Substitutions in an antibody Fv against a helix-turn-helix protein

The target is a helix-turn-helix protein from Betaproteobacteria.

Target sequence: MLKKNIAVTVIPEAKQALEALGERLRASRIGQNLTIAQMAEKMLCAINTYRDLEAGKPTASLGNFANALWLLGQLETLKEVAPVSATLAAGRRAKRVRSGNITLSSTDLDF

Starting antibody, heavy and light variable domains: VH: EVQLQESGPSLVKPSQTLSLTCSVTGDSITRKLWSWIRKFPGNKLEYMGYIDDEGNTYYHPSLKSRISITRDTSKNQYYLQLNSVTTEDTATYYCARLIGGYWGQGTSVTVSS VL: DIVLTQSPATLSVTPGDSVSLSCRASQSVNALLHWYQQKSHESPRLLIKYAKILQSGIPSRFSGSGSGTDFTLSINSVETEDFGMYFCQQNFNLPYTFGGGTKLEIK

In silico complex, binder last:
Amino acid sequence: MLKKNIAVTVIPEAKQALEALGERLRASRIGQNLTIAQMAEKMLCAINTYRDLEAGKPTASLGNFANALWLLGQLETLKEVAPVSATLAAGRRAKRVRSGNITLSSTDLDF
Amino acid sequence: EVQLQESGPSLVKPSQTLSLTCSVTGDSITRKLWSWIRKFPGNKLEYMGYIDDEGNTYYHPSLKSRISITRDTSKNQYYLQLNSVTTEDTATYYCARLIGGYWGQGTSVTVSS
Amino acid sequence: DIVLTQSPATLSVTPGDSVSLSCRASQSVNALLHWYQQKSHESPRLLIKYAKILQSGIPSRFSGSGSGTDFTLSINSVETEDFGMYFCQQNFNLPYTFGGGTKLEIK
Repeated sequence: MLKKNIAVTVIPEAKQALEALGERLRASRIGQNLTIAQMAEKMLCAINTYRDLEAGKPTASLGNFANALWLLGQLETLKEVAPVSATLAAGRRAKRVRSGNITLSSTDLDF
Repeated sequence: EVQLQESGPSLVKPSQTLSLTCSVTGDSITRKLWSWIRKFPGNKLEYMGYIDDEGNTYYHPSLKSRISITRDTSKNQYYLQLNSVTTEDTATYYCARLIGGYWGQGTSVTVSS
Repeated sequence: DIVLTQSPATLSVTPGDSVSLSCRASQSVNALLHWYQQKSHESPRLLIKYAKILQSGIPSRFSGSGSGTDFTLSINSVETEDFGMYFCQQNFNLPYTFGGGTKLEIK
């Protein structure tokens, strides 16, 4: 489904996955003895902006989520999302499959 | 474009209250963190505190007994009050949204008899 | 408080030289360290964010490196407009702190 057609709603399975993702972010923060306020202070963002990430809100910024992962030392886990098959990674890739790597630019980290 | 501009007196007598205004355009002060920072003679910068999207504040521990940061969301302005000033409070005062690196032009304040 | 120590205090160079400015933190700030330029009678201007990310609109001759406690701002082929003060700033812990600055001046 196109992004604009989903802007009002998120399918239930995606909502559940986002909520679970938010809970894992929370667990990672707690495991490092950081408060929600401390995360927001390190991100230079509003405290509610950070709370929305841990709640798995569909409207939360992907960029903010990546920044939070980076602060927690877990940015590398993002490249496991949408993985490229082992056969394609061995250099025999079909041209229809692209790498799932995420490259952040200086403008992508403007906070 | 986000713009910040400080206003207030350039001269304040010792023991009085320094009051400054930051006027913000191009963004809402009900989002992000909004800071006050000062630069002393000799180029030393000190982070004074912030007000956040909920109106919660942080104050530098050395200023906590004398500082107040408040806001008026209808005017899109936030304020610094520093009580019981001394000559050691002479500085250039900046308001800033550190995310994105937006600073006002700065206002020079002298505390003197 | 996290102390940021900048060295040298003053750096005298000829336009065209390449230079490196140092900022050392008293404890790890991960990559939550930023570089500002401030010219006389101007506000600070953000150059580098998160140790090594160039701010939009800043010339590519500026670059940053480091993480943890040791950070470097590099200017490849200094131009006359680059002379002024340079500060590092951390937001790893409150209070946020600034370095004492490095003055870049013409030789």

Residues are numbered sequentially along each chain. All structures and outcomes below are computed, each effect being inferred by comparing modelled interfaces, and none is measured.

The first variant carries methionine in place of heavy Tyr50, arginine in place of heavy Ile99, valine in place of light Leu32 and threonine in place of light Ile53. As a result of these substitutions, predicted affinity toward the target is largely lost, and the parent stands. In the parent, heavy Tyr50 (CDR-H2) hydrogen-bonds to target Glu41, heavy Ile99 (CDR-H3) rests on Leu44, and light Leu32 (CDR-L1) covers Lys42, Trp70 and Leu71; light Ile53 has no steady contact. The variant has no reliable modelled pose. A charged arginine beside greasy Leu44 is one plausible cause.

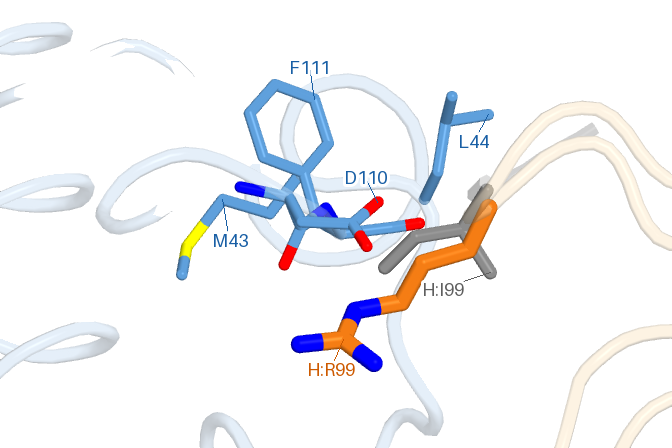
Heavy arginine in place of Ile99, laid onto the parent's pose near target Met43 and Leu44, with the old side chain gray, the new one orange and the target blue. The close-ups each come from a single predicted structure, whose polar contacts are dashed; the text follows the consensus of the predictions, so the two can differ.

The next variant has lysine in place of heavy Leu98, threonine in place of light Ala31, valine in place of light Tyr50 and proline in place of light Ile53. Note re this set: it is predicted to weaken affinity for the target severely, so it is dropped. Heavy Leu98 (CDR-H3) packs against Leu44 in the parent, while light Ala31 and Tyr50 both lie against Trp70. No dependable pose replaces these contacts. Swapping an aromatic ring for small valine probably gives up surface on Trp70, though the four changes cannot be separated.

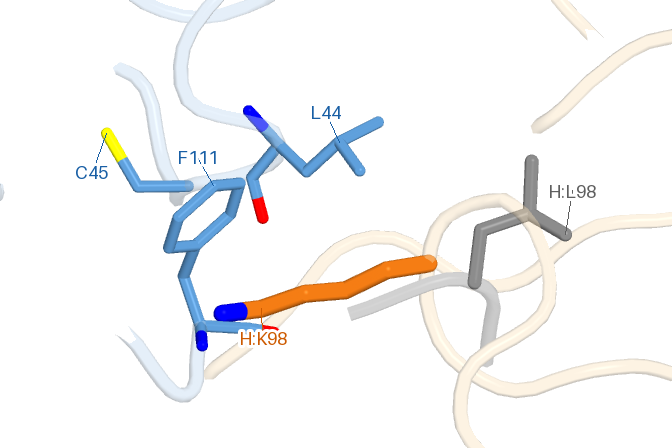
Heavy lysine in place of Leu98, laid onto the parent's pose near target Leu44 and Cys45.

Another variant combines lysine in place of heavy Gly100, proline in place of light Lys49, tryptophan in place of light Phe92 and tyrosine in place of light Asn93. The complex formed with this binder is predicted to be far looser than with the parent, which is retained. Light Phe92 (CDR-L3) uses its backbone to hydrogen-bond to Lys42, and light Asn93 only grazes that residue; the other two sites lack steady contacts. The model finds no trustworthy placement for the variant. Two bulky rings side by side may crowd the loop near Lys42.

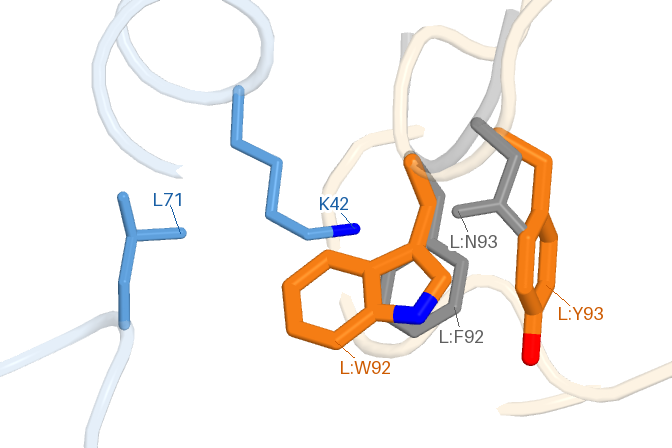
Light tryptophan in place of Phe92 and tyrosine in place of Asn93, laid onto the parent's pose near target Lys42 and Leu71.

The following variant bears isoleucine in place of heavy Leu33, asparagine in place of heavy Asp53, serine in place of heavy Ile99 and tyrosine in place of light Phe92. Relative to the parent, these substitutions make the binder a much poorer predicted binder of the target, and they are not kept. Heavy Leu33 (CDR-H1) and Ile99 pack on Leu44. Heavy Asp53 (CDR-H2) touches Ala46 and hydrogen-bonds to Asn48 and the backbone of Ile47. Confidence in the variant's pose is lost; asparagine's missing negative charge may contribute.

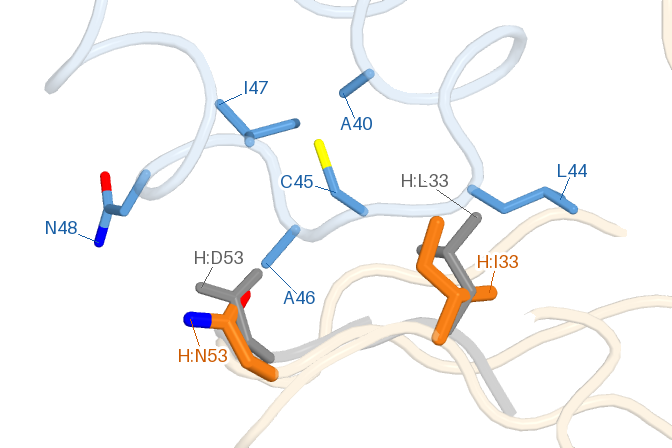
Heavy asparagine in place of Asp53 and isoleucine in place of Leu33, near target Leu44, Ala46, Ile47 and Asn48.

Next come glutamate in place of heavy Asp53, serine in place of heavy Gly100, aspartate in place of light Ser56 and aspartate in place of light Leu94. As a result of these changes, predicted affinity toward the target is heavily reduced, and the parent is unchanged. Light Leu94 (CDR-L3) packs on Glu41, whereas heavy Gly100 and light Ser56 make no steady contact. The variant yields no secure pose. Aspartate at light position 94 would probably be repelled by Glu41, since both are negative.

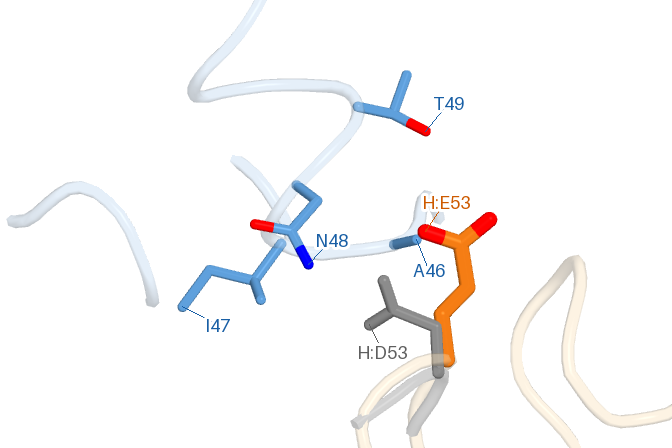
Heavy glutamate in place of Asp53, laid onto the parent's pose near target Ala46, Ile47 and Asn48.

A further variant keeps glutamate in place of heavy Asp53 and adds methionine in place of heavy Leu33, tyrosine in place of heavy Asp52 and phenylalanine in place of light Tyr50, all on the same parent. Note re this combination: predicted affinity for the target is greatly weakened, and nothing is carried forward. Heavy Asp52 merely brushes Ile47, so tyrosine there puts a large ring where a small side chain sat. Crowding is a reasonable inference, but the modelled pose is too uncertain to confirm it.

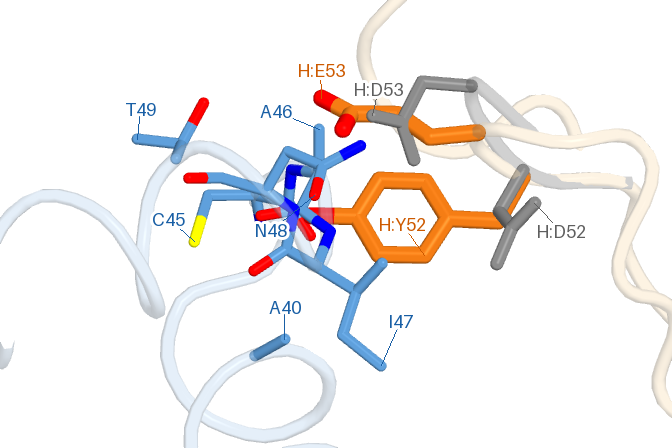
Heavy glutamate in place of Asp53 and tyrosine in place of Asp52, laid onto the parent's pose near target Ala46, Ile47 and Asn48.

This variant introduces lysine in place of heavy Glu54, methionine in place of light Asn30, tryptophan in place of light Asn91 and histidine in place of light Leu94. The complex is predicted to be much looser than with the parent, which remains. Heavy Glu54 (CDR-H2) forms a salt bridge with Arg51 and a hydrogen bond to Asn48; light Asn91 hydrogen-bonds to the backbone of Lys42. Lysine at position 54 would set positive against positive, a likely cost. No convincing pose emerges.

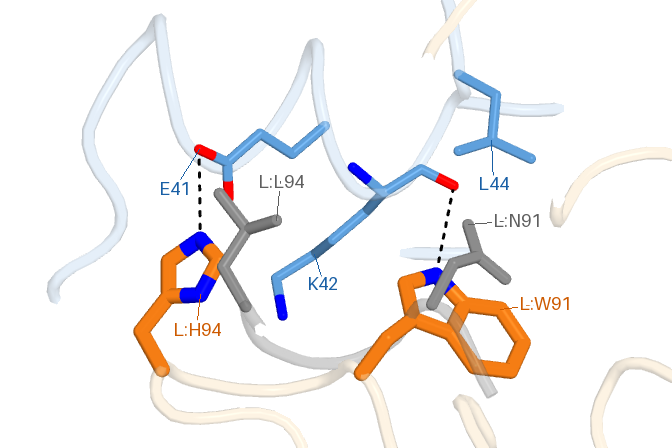
Light tryptophan in place of Asn91 and histidine in place of Leu94, near target Glu41, Lys42 and Leu44.

The variant after that places tryptophan in heavy position 32 in place of Lys32, isoleucine in place of heavy Leu33, alanine in place of heavy Ile99 and arginine in place of light Asn30. Relative to the parent, these substitutions make the binder a far better predicted binder of the target, and all four enter the new parent. Lys32 barely meets Ala46, but tryptophan packs on Cys45 and Ala46. Isoleucine reaches Ala37, Glu41 and Ile47, alanine touches Leu44 and Cys45, and light Arg30 packs on Trp70 and hydrogen-bonds to the backbone of Trp70 and Leu71. The whole pose shifts, and heavy Asp53 now pairs with Arg51. Broader apolar contact probably helps, but no single substitution can be credited.

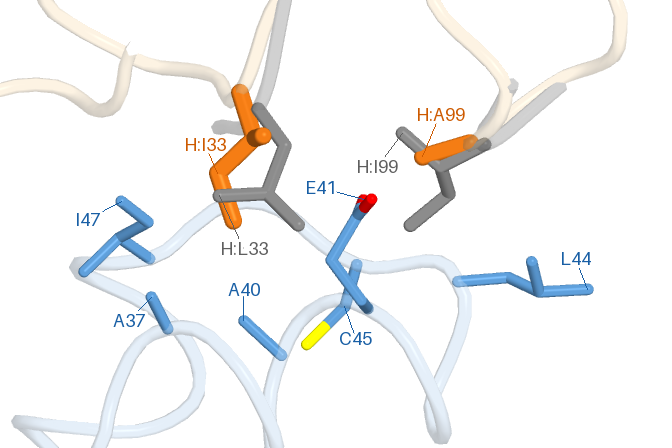
Heavy isoleucine in place of Leu33 and alanine in place of Ile99, with the old binder laid onto the new pose near target Ala37, Glu41, Leu44 and Ile47.

On this new parent, glutamine replaces heavy Arg31, phenylalanine replaces heavy Leu98, lysine replaces light Arg30 and proline replaces light Tyr50. As a result of these substitutions, predicted affinity toward the target is very largely lost, and the parent holds. Heavy position 31 keeps its backbone hydrogen bond with Ile47, and position 98 still only skims Glu41 and Leu44. Light lysine packs on Trp70 but loses the hydrogen bonds to the backbone of Trp70 and Leu71; proline, without a hydroxyl, loses those of Tyr50 to the backbone of Lys42 and Met43. Fewer polar contacts plausibly explain the result.

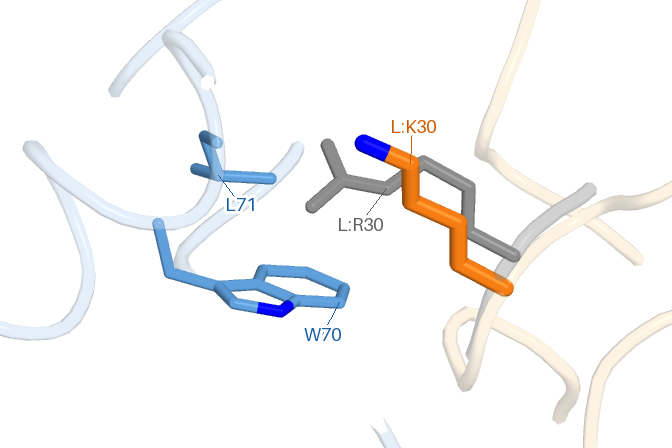
Light lysine in place of Arg30, near target Trp70 and Leu71.

The next set is arginine in place of heavy Ile33, histidine in place of heavy Ser35, lysine in place of heavy Leu98 and isoleucine in place of heavy Ala99. Note re these substitutions: they are predicted to weaken affinity for the target drastically, and the parent survives. Ile33 packs on Ala37, Glu41 and Ile47, and Ala99 on Leu44 and Cys45, while Ser35 and Leu98 make only marginal contact. The variant has no well-defined pose, perhaps because bulky, charged arginine suits the apolar part of this site poorly.

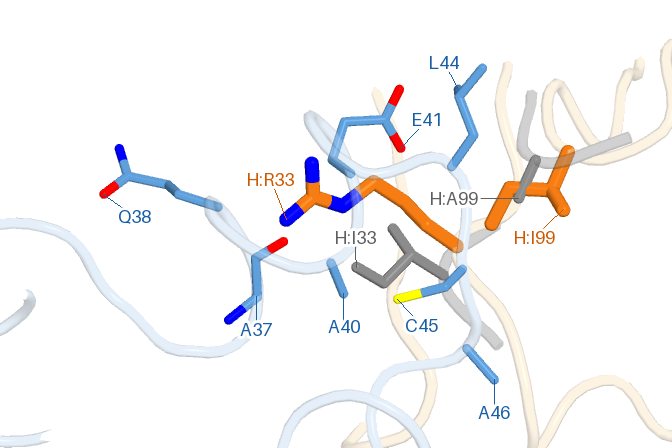
Heavy arginine in place of Ile33 and isoleucine in place of Ala99, near target Ala37, Glu41, Leu44 and Cys45.

Threonine in place of heavy Ile33, methionine in place of heavy Leu98, glutamate in place of light Phe92 and valine in place of light Tyr96 make up the following variant. Its complex with the target is predicted to be tighter than the parent's, and it becomes the new parent. Threonine keeps only the contact with Glu41, methionine still skims Glu41 and Leu44, and light position 92 retains its backbone hydrogen bond to Lys42. Valine gives up Tyr96's packing on Glu41. Elsewhere, heavy Tyr50 gains a hydrogen bond to Gln38 and heavy Asp52 packs on Ala37. The smaller, more polar threonine may fit better beside Glu41, but the gain belongs to the set.

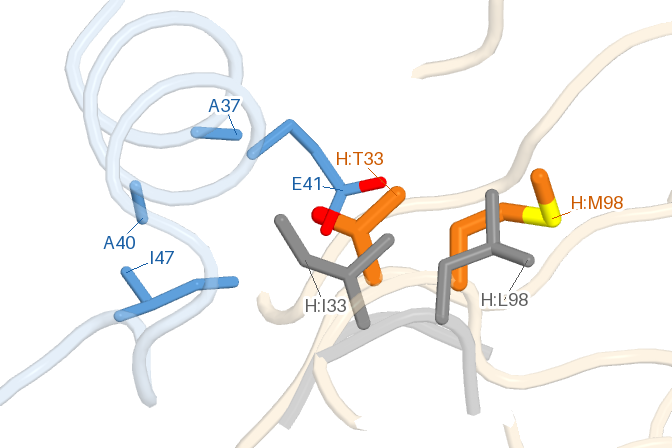
Heavy threonine in place of Ile33 and methionine in place of Leu98, near target Ala37, Glu41 and Ile47.

From there, a variant takes tyrosine in place of heavy Trp32, asparagine in place of heavy Met98, isoleucine in place of heavy Ala99 and aspartate in place of light Glu92. Relative to the parent, these substitutions make the binder a far poorer predicted binder of the target, and they are discarded. Tyrosine still packs on Cys45 and Ala46, and aspartate keeps the backbone hydrogen bond to Lys42. Isoleucine moves from Leu44 to Glu41, and heavy Tyr50 loses its hydrogen bond to Gln38. These modest shifts do not fully explain so large a drop.

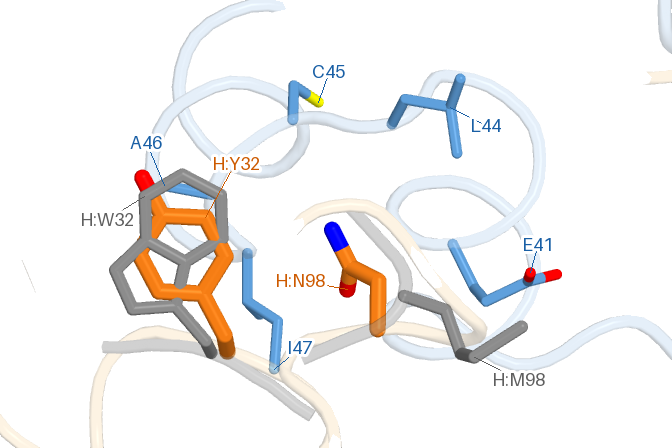
Heavy tyrosine in place of Trp32 and asparagine in place of Met98, near target Glu41, Leu44, Cys45 and Ala46.

Another variant has isoleucine in place of heavy Tyr50, glycine in place of heavy Asp52, tyrosine in place of light Leu32 and phenylalanine in place of light Leu94. As a result, predicted affinity toward the target falls steeply, and the parent is kept. Light Tyr32 preserves contact with Lys42, Trp70 and Leu71, and Phe94 reaches more of the target than leucine does, adding Leu34, Glu41 and Lys42 to Gln38. Against that, isoleucine cannot make Tyr50's side-chain hydrogen bond to Gln38, which may matter more than the added packing.

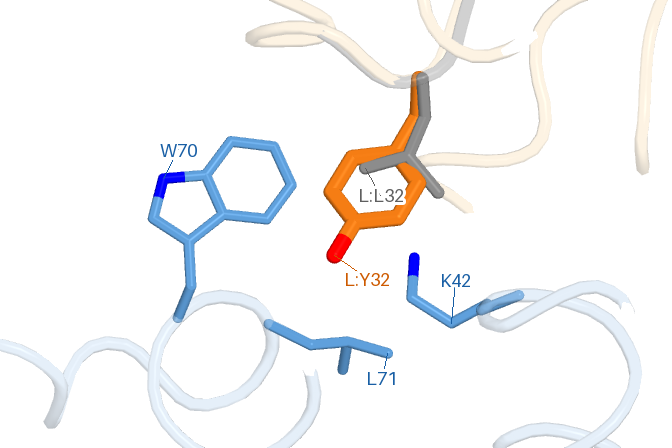
Light tyrosine in place of Leu32, near target Lys42, Trp70 and Leu71.

The next variant pairs leucine in place of heavy Arg31 with lysine in place of light Arg30, glutamate in place of light Leu32 and phenylalanine in place of light Leu94. Note re this group: it is predicted to weaken affinity for the target strongly, leaving the parent as it was. Glutamate gains a salt bridge with Lys42 and still packs on Trp70 and Leu71. Yet light lysine loses arginine's hydrogen bonds and its packing on Trp70, and heavy position 31 loses its backbone hydrogen bond with Ile47. One new charge pair probably does not repay those losses.

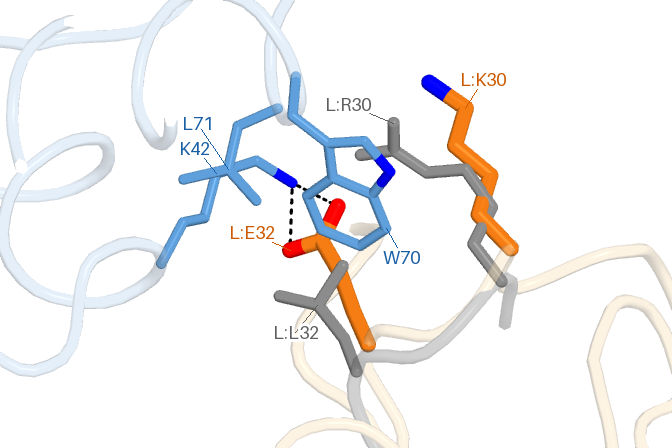
Light glutamate in place of Leu32 and lysine in place of Arg30, near target Lys42, Trp70 and Leu71.

The last variant contains asparagine in place of heavy Arg31, tyrosine in place of heavy Trp32, isoleucine in place of heavy Thr33 and asparagine in place of light Leu94. Its complex with the target is predicted to be looser than the parent's, so the parent stays. Asparagine at position 31 adds hydrogen bonds to Asn48, and isoleucine regains Ala37 and Ile47. Light Asn94, however, barely meets Gln38, and heavy Tyr50 loses its hydrogen bond there. The weakened grip on Gln38 may outweigh the gains.

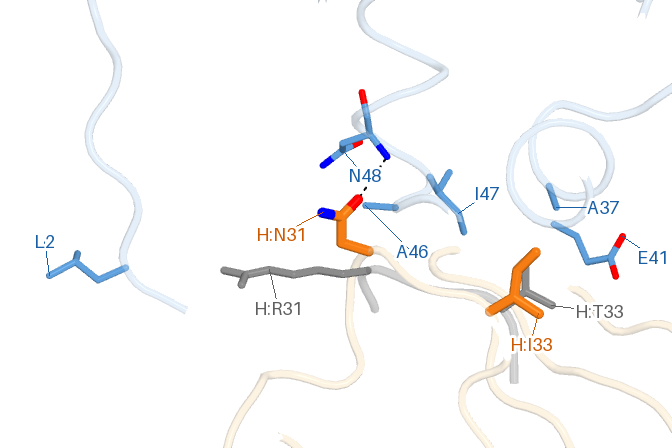
Heavy asparagine in place of Arg31 and isoleucine in place of Thr33, near target Glu41, Ile47 and Asn48.

The best design is therefore the variant that introduced heavy Thr33 and Met98 with light Glu92 and Val96, built on heavy Trp32 and Ala99 and light Arg30. It is predicted to be far better than the starting antibody: VH: EVQLQESGPSLVKPSQTLSLTCSVTGDSITRWTWSWIRKFPGNKLEYMGYIDDEGNTYYHPSLKSRISITRDTSKNQYYLQLNSVTTEDTATYYCARMAGGYWGQGTSVTVSS VL: DIVLTQSPATLSVTPGDSVSLSCRASQSVRALLHWYQQKSHESPRLLIKYAKILQSGIPSRFSGSGSGTDFTLSINSVETEDFGMYFCQQNENLPVTFGGGTKLEIK

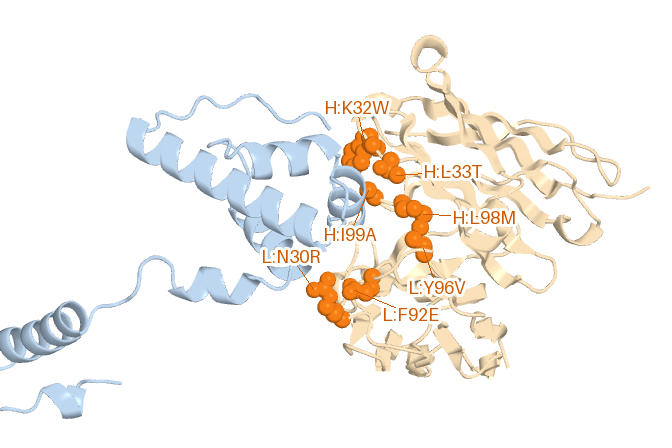
The whole final complex, target pale blue and binder pale orange, with the side chains that differ from the start as orange spheres.

Taken together, the predictions favor a binder that matches two different surfaces. Around Cys45 and Ala46 the target favors a broad aromatic residue at heavy position 32; tyrosine keeps tryptophan's contacts, but appears only in weaker sets. Next to it, heavy position 33 seems to want a compact, uncharged side chain, with threonine in the best design, and heavy position 99 a small one such as alanine. Heavy Asp53 and Glu54 face Arg51, so their negative charge is worth keeping; even glutamate at position 53 occurs only in losing sets. Heavy Tyr50 is best left able to hydrogen-bond to Gln38.

On the light chain, arginine at position 30 offers both packing and hydrogen bonds at Trp70 and Leu71, which lysine does not fully reproduce. Leu32 and Tyr50 are best retained, as every replacement tried sits in a losing set, and so is Leu94 beside Gln38. Position 92 binds Lys42 through its backbone and so tolerates a change of side chain, though not every set containing one does well. What to avoid is lysine or arginine in the heavy-chain segment facing Leu44, and added bulk where contacts are already close. Because substitutions were always made in groups, these remain tendencies rather than proven effects of single residues.